The starting design is a 76-residue minibinder that lays its first and third helices against a VRR-NUC domain-containing protein from the Terrabacteria group.

Target sequence: MAEIEKDVEAYLKRKVTARGGLCMKFVSPGLSGVPDRIVVLDGQIVFVEMKKPGGRPRPLQVRIITLLRNQGCWVEVVDTKERAERLVEEIASRATRVSTLQR

Starting design: QKENKEIRAVKKLIEQIAGVGDKESEEKILKDLRKFYEESKENEFIRNIFKALYKLFKVIAKFFKKEKDKDKDKDQ

Predicted starting complex, target first:
Amino acid sequence: MAEIEKDVEAYLKRKVTARGGLCMKFVSPGLSGVPDRIVVLDGQIVFVEMKKPGGRPRPLQVRIITLLRNQGCWVEVVDTKERAERLVEEIASRATRVSTLQR
Amino acid sequence: QKENKEIRAVKKLIEQIAGVGDKESEEKILKDLRKFYEESKENEFIRNIFKALYKLFKVIAKFFKKEKDKDKDKDQ
């Protein structure tokens, strides 16, 4: 079954909100290359570019992603429900590691 | 039911950053970021969120300044 971008986006939002997180749509009228979603969960913030399966970020999106990553921001490209699920699991894993290190 | 005060501030900043497009909006965002960051000094997780939002803002603002210079050159 082919997944479409809106299905993956809805899945990510559902998984994030089920865990008590925030998944906000991010739309900048003045800069079309910004990530589609901002995820806040377990004390982590992730900028997420949504794509249909097999989709690639456009050149402007790649530039913005690169600039954000160079600033130390966590940016992911999510194109499947599986990748969305793995992102949520990684957020939880990082929250555990941060708590341990802060001890 | 009740949203955490800090989460409301995060939502507000995200919306402001999305709408940035002029000097007045940039100044407002910086003012609010500074305020919320100082108000959250005992909450490390929230402060990290505001740091990331500041980084997002810097990237977007740099891009707009670069586009303005490019447009200025074209107009000359």

The binder's helix 1 sets K11, I14, I17 and A18 against a greasy patch formed by target L22, M24, F26 and I38. Helix 3 runs from target G43 and I45, past F47, L68 and Q71, to the loop around L31. All structures and outcomes here come from a computer model and have not been checked by experiment. Each variant adds binder mutations to the running best, initially the starting design, and is compared with it.

## Variant 1

I14E+A18F+F45T+A52F is far less likely to bind, by the model, which cannot place it reliably. Binder I14 lay against target M24, F26 and I38, where a charge would be costly to bury. The new phenylalanines may also crowd target F26 and I45, but no single mutation can be blamed.

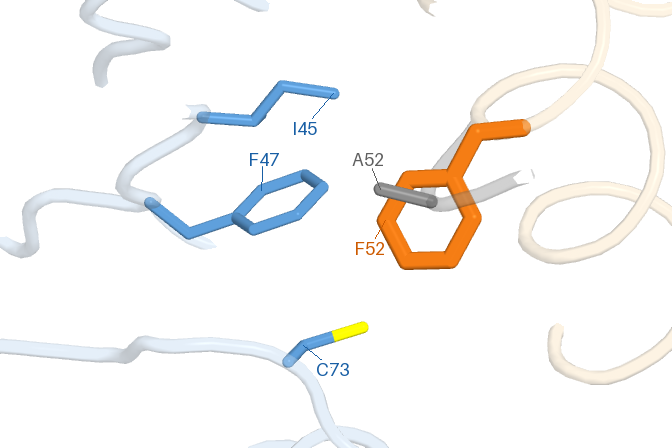
A52F near target I45, F47 and C73, with the old side chain gray, the new one orange and target residues blue. The close-ups each come from a single predicted structure, whose polar contacts are dashed; some don't hold up in repeat predictions, and the text doesn't count them.

## Variant 2

The model also rates F45L+A52F much less likely to bind and finds no dependable pose. Binder F45 rested on target G43, and A52 on target I45. A52F is common to both setbacks, hinting that a ring does not fit there, though F45L may contribute.

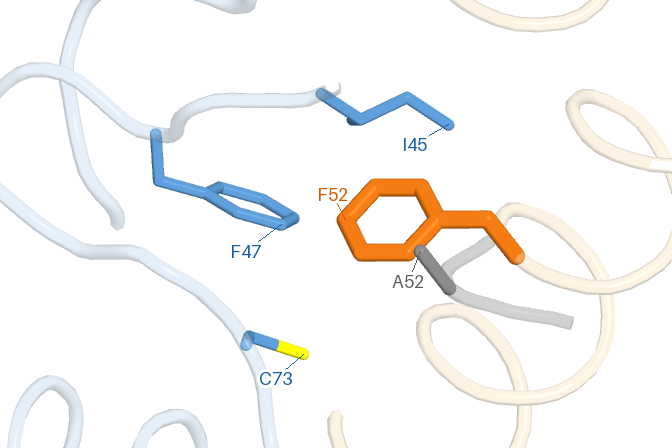
A52F beside target I45, F47 and C73.

## Variant 3

I49W alone makes predicted binding far less likely. Binder I49 nestled against target V40 and I45. No trustworthy pose remains, but tryptophan is probably too bulky for this strand surface.

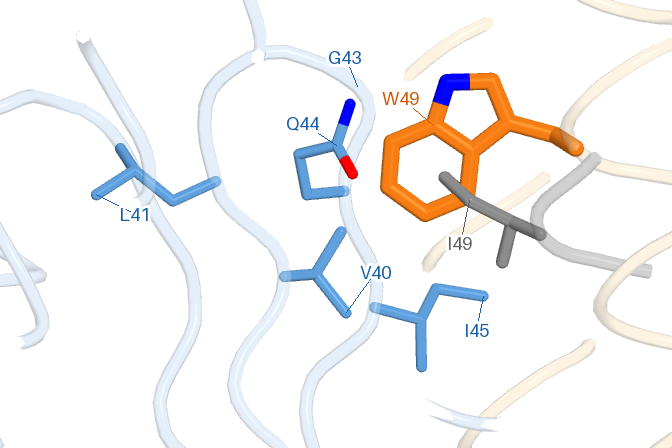
I49W with target V40, G43 and I45.

## Variant 4

With K58L+V59E, the modelled chance of binding drops sharply and the placement becomes uncertain. Binder K58 hydrogen-bonded to target Q71, while V59 met target L67 and L68. Either losing that bond or pressing a charge against leucines could be responsible.

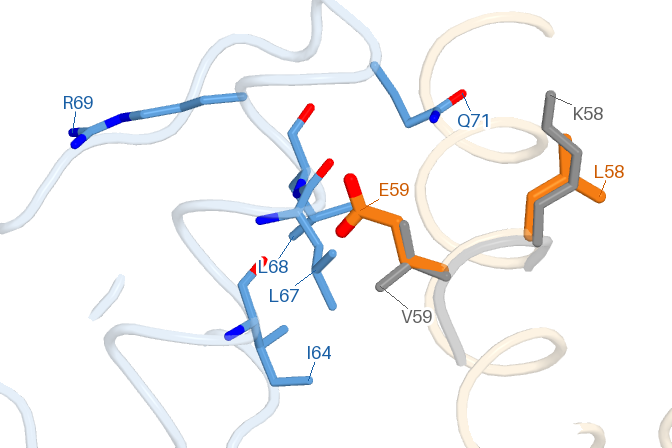
K58L+V59E overlaid on the earlier pose, near target L67, L68 and Q71.

## Variant 5

K58L by itself is more likely to bind, by the model, and becomes the running best. The bond to target Q71 disappears and the leucine finds no lasting partner, so contacts do not explain the gain. The result does point to V59E as the trouble in variant 4.

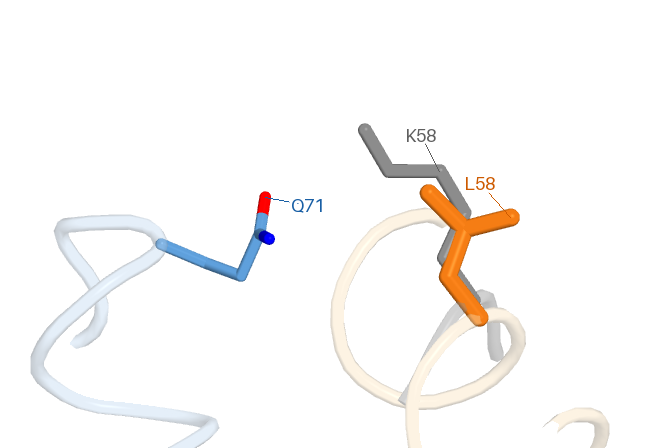
K58L next to target Q71.

## Variant 6

I49V+K55E comes out far less likely to bind, with no reliable pose. Valine offers less surface to target V40 and I45. Glutamate cannot donate the hydrogen bond that binder K55 made to the backbone of target Q71. Either change may matter.

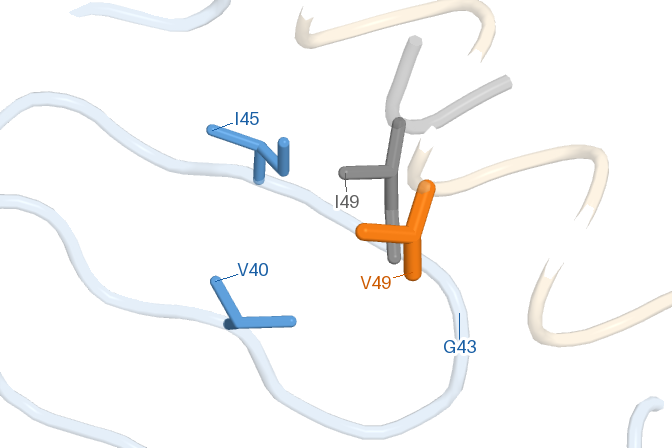
I49V facing target V40, G43 and I45.

## Variant 7

V10I+I14V raises the predicted likelihood of binding, and both mutations are kept. Binder I10 reaches target M24, which V10 did not, while K11 lets go of it. The smaller V14 still touches target M24, F26 and I38. Shifting bulk along the helix may improve the fit.

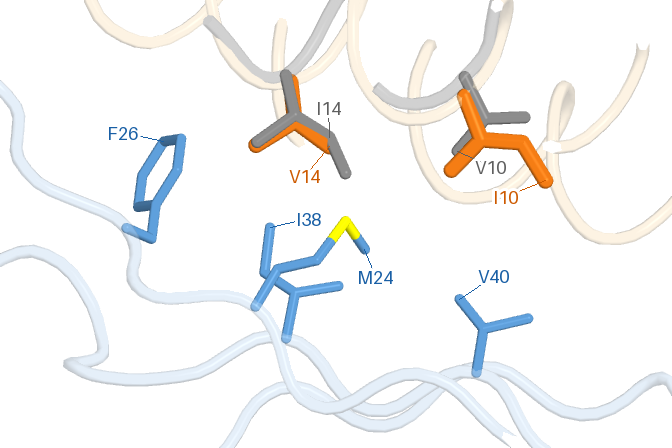
V10I+I14V over target M24, F26, I38 and V40.

## Variant 8

For I10M+F45K+L53K+L56M, binding is far less likely, and the model settles on no pose. Binder L53 covered target I45, so a charged lysine there is a plausible cause. However, the contacts of I10, F45 and L56 are all altered too.

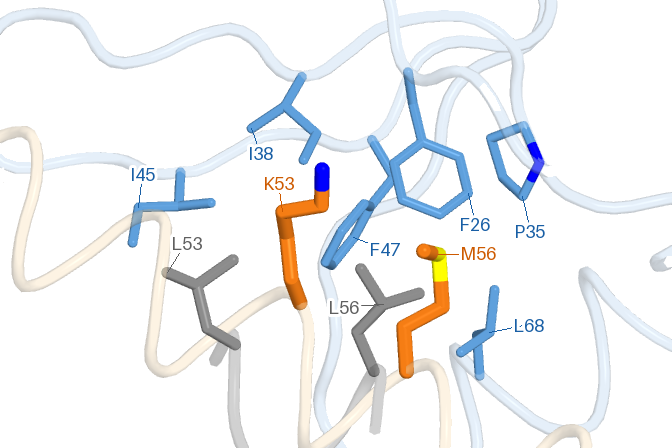
L53K and L56M near target F26, I45, F47 and L68.

## Variant 9

Taken alone, I10M is less likely to bind, by the model. Methionine touches target M24 just as isoleucine did, though its flexible chain may fit less snugly. This smaller loss suggests that other mutations added to the damage in variant 8.

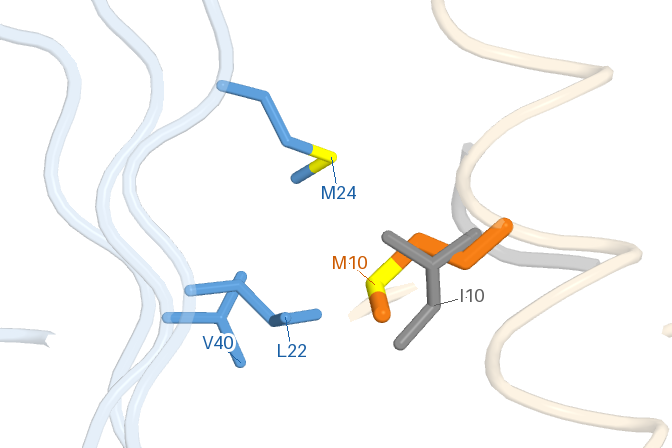
I10M beside target L22, M24 and V40.

## Variant 10

D22N+F45L+V59I+I60R leaves the binder much less likely to bind, and the model cannot position it with confidence. Binder I60 sat among target F26, L31 and V34, an awkward place for a long, charged arginine. That is one suspect, but F45L also appeared in variant 2. Binder V59 lay on the target's leucines, while D22 only grazed target P29.

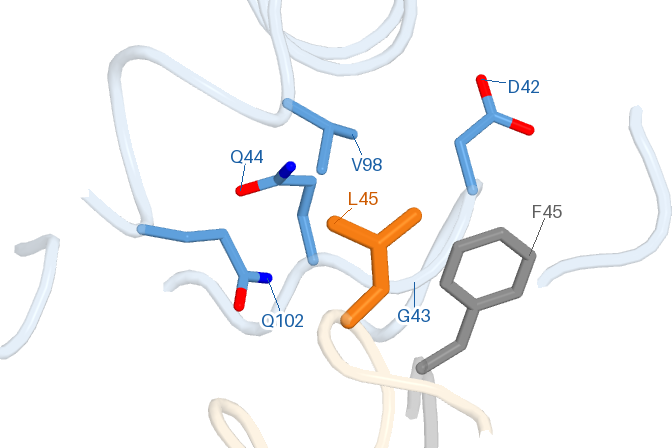
F45L near target D42, G43 and V98.

## Variant 11

By the model, K2Y+F45K+L56F+F63L is more likely to bind, and it takes over as the running best. Binder K2 had no regular partner, whereas Y2 lies on target V40 and hydrogen-bonds to the backbone of D42 and G43. Binder F56 keeps leucine's neighbours, target F26, F47 and L68, perhaps filling that hollow better.

Binder K45 stays on target G43, so position 45 need not be aromatic. Binder L63 holds target L31 and trades L60 and R63 for I64. The credit cannot be divided among these mutations.

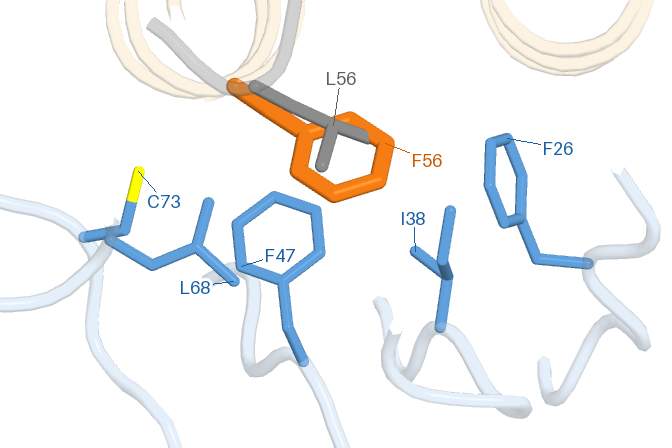
L56F among target F26, I38, F47 and L68.

## Variant 12

I17N sharply lowers the predicted chance of binding. Binder I17 lay against target F26, which the polar asparagine only brushes. Nearby contacts rearrange, and binder A18 loses a backbone hydrogen bond to target S28. Covering this ring with a nonpolar side chain seems important.

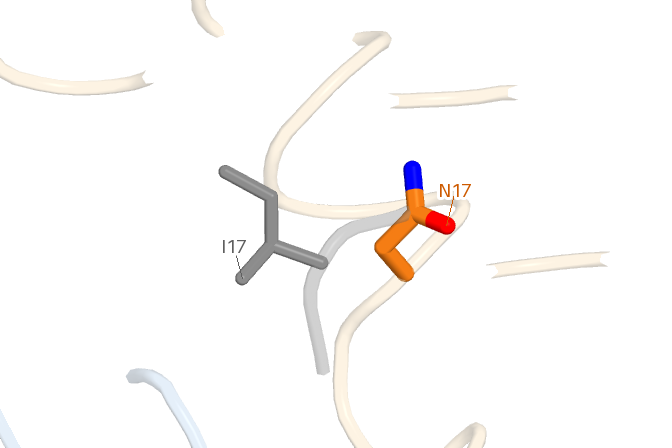
I17N with the old binder overlaid on the new pose, where no target residue is near enough to draw.

## Variant 13

A52G+K55R is more likely to bind in the model and is carried forward. Glycine only skims target I45, where alanine rested, and arginine keeps lysine's contacts with target Q71 and G72. Meanwhile binder I10, I49 and L58 pick up target M24, I45 and Q71, respectively. Removing the methyl group may let helix 3 settle closer, though arginine could also be responsible.

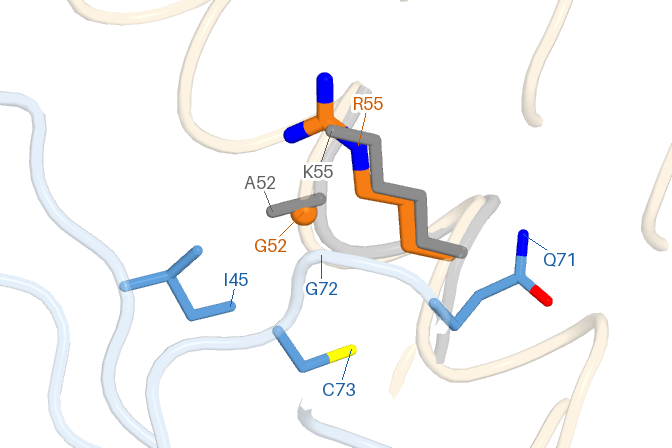
A52G+K55R beside target I45, Q71, G72 and C73.

## Variant 14

I7V+E67K is about as likely to bind as the running best, by the model, and is not kept. Binder V7 retains the contact with target L22, and K67 newly reaches target G30. Binder Y2 loses its hold on target V40, D42 and G43, which may offset any gain.

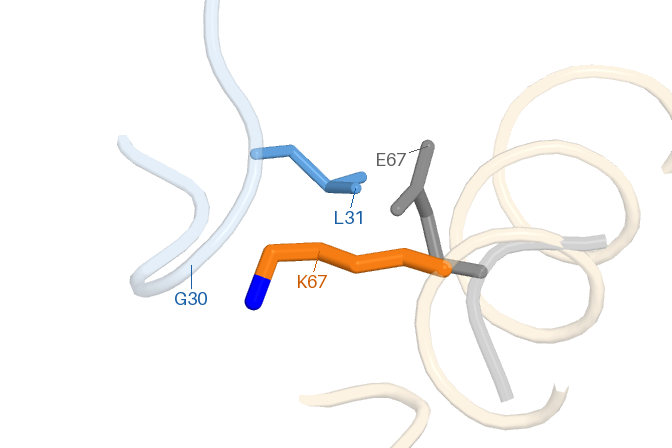
E67K near target G30 and L31.

## Variant 15

On its own, E67K leaves the predicted likelihood essentially unchanged, so the running best stays. Lysine touches target G30 and L31, where glutamate had no consistent contact. Extra contact at this edge evidently adds little.

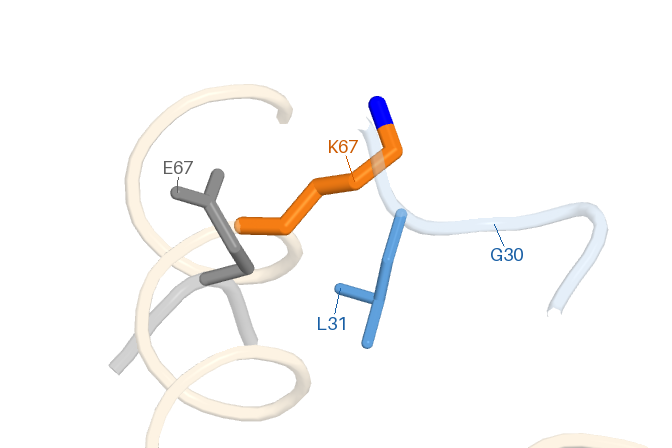
E67K alongside target G30 and L31.

## Variant 16

F57W+K66E makes no real difference to the modelled chance of binding and is set aside. Neither ring at binder position 57 engages the target. Binder E66 forms a new salt bridge with target R63, but F64 loses target L31. A salt bridge at the rim may be worth little when water competes for both charges.

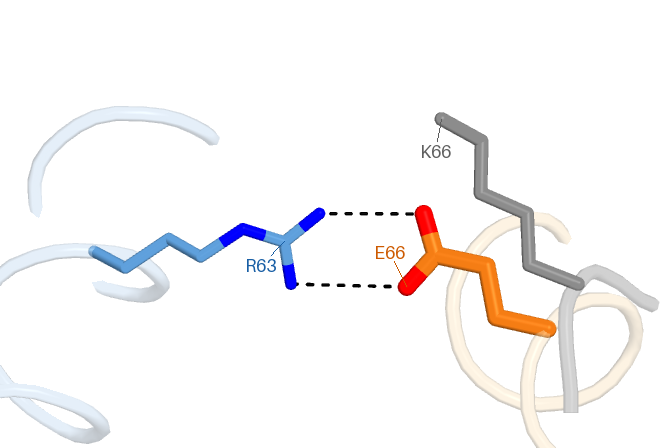
K66E opposite target R63.

## What this target wants

The best design overall is variant 13, carrying K2Y+V10I+I14V+F45K+A52G+K55R+L56F+K58L+F63L. By the model, it is far more likely to bind than the start, and its interface is confidently predicted.

Final design: QYENKEIRAIKKLVEQIAGVGDKESEEKILKDLRKFYEESKENEKIRNIFKGLYRFFLVIAKLFKKEKDKDKDKDQ

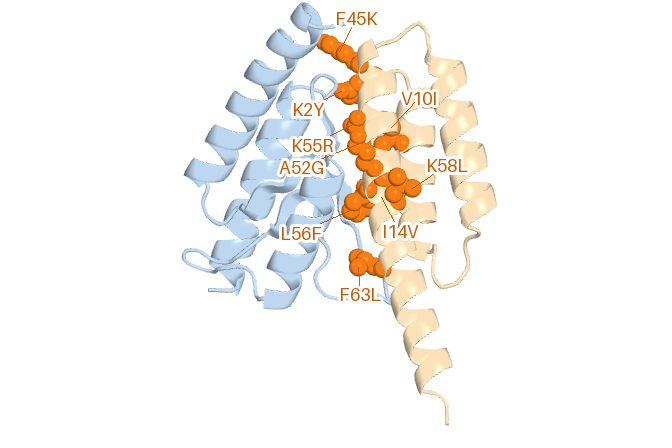
The final complex, with the target pale blue, the binder pale orange and side chains changed from the start as orange spheres.

The predictions favor a largely hydrophobic face fitted closely to the target. On binder helix 1, they favor branched nonpolar residues at 10, 14 and 17 to cover target M24, I38 and F26, with the clearest evidence for I17. On helix 3, binder I49 and L53 cover target I45, F56 sits among target F26, F47 and L68, and V59 meets target L67 and L68. Binder I60, L63 and F64 line the loop around target L31.

A tiny residue at binder position 52, arginine at 55 and tyrosine at 2 belong to improved combinations, while leucine at 58 helps on its own.

The predictions argue against asparagine at binder position 17, tryptophan at 49, methionine at 10 and, by inference, glutamate at 59. Bulk at 52 and charges at 14, 53 or 60 also look risky, although they appear only alongside other mutations. Charge changes at rim positions 66 and 67 bring no predicted benefit.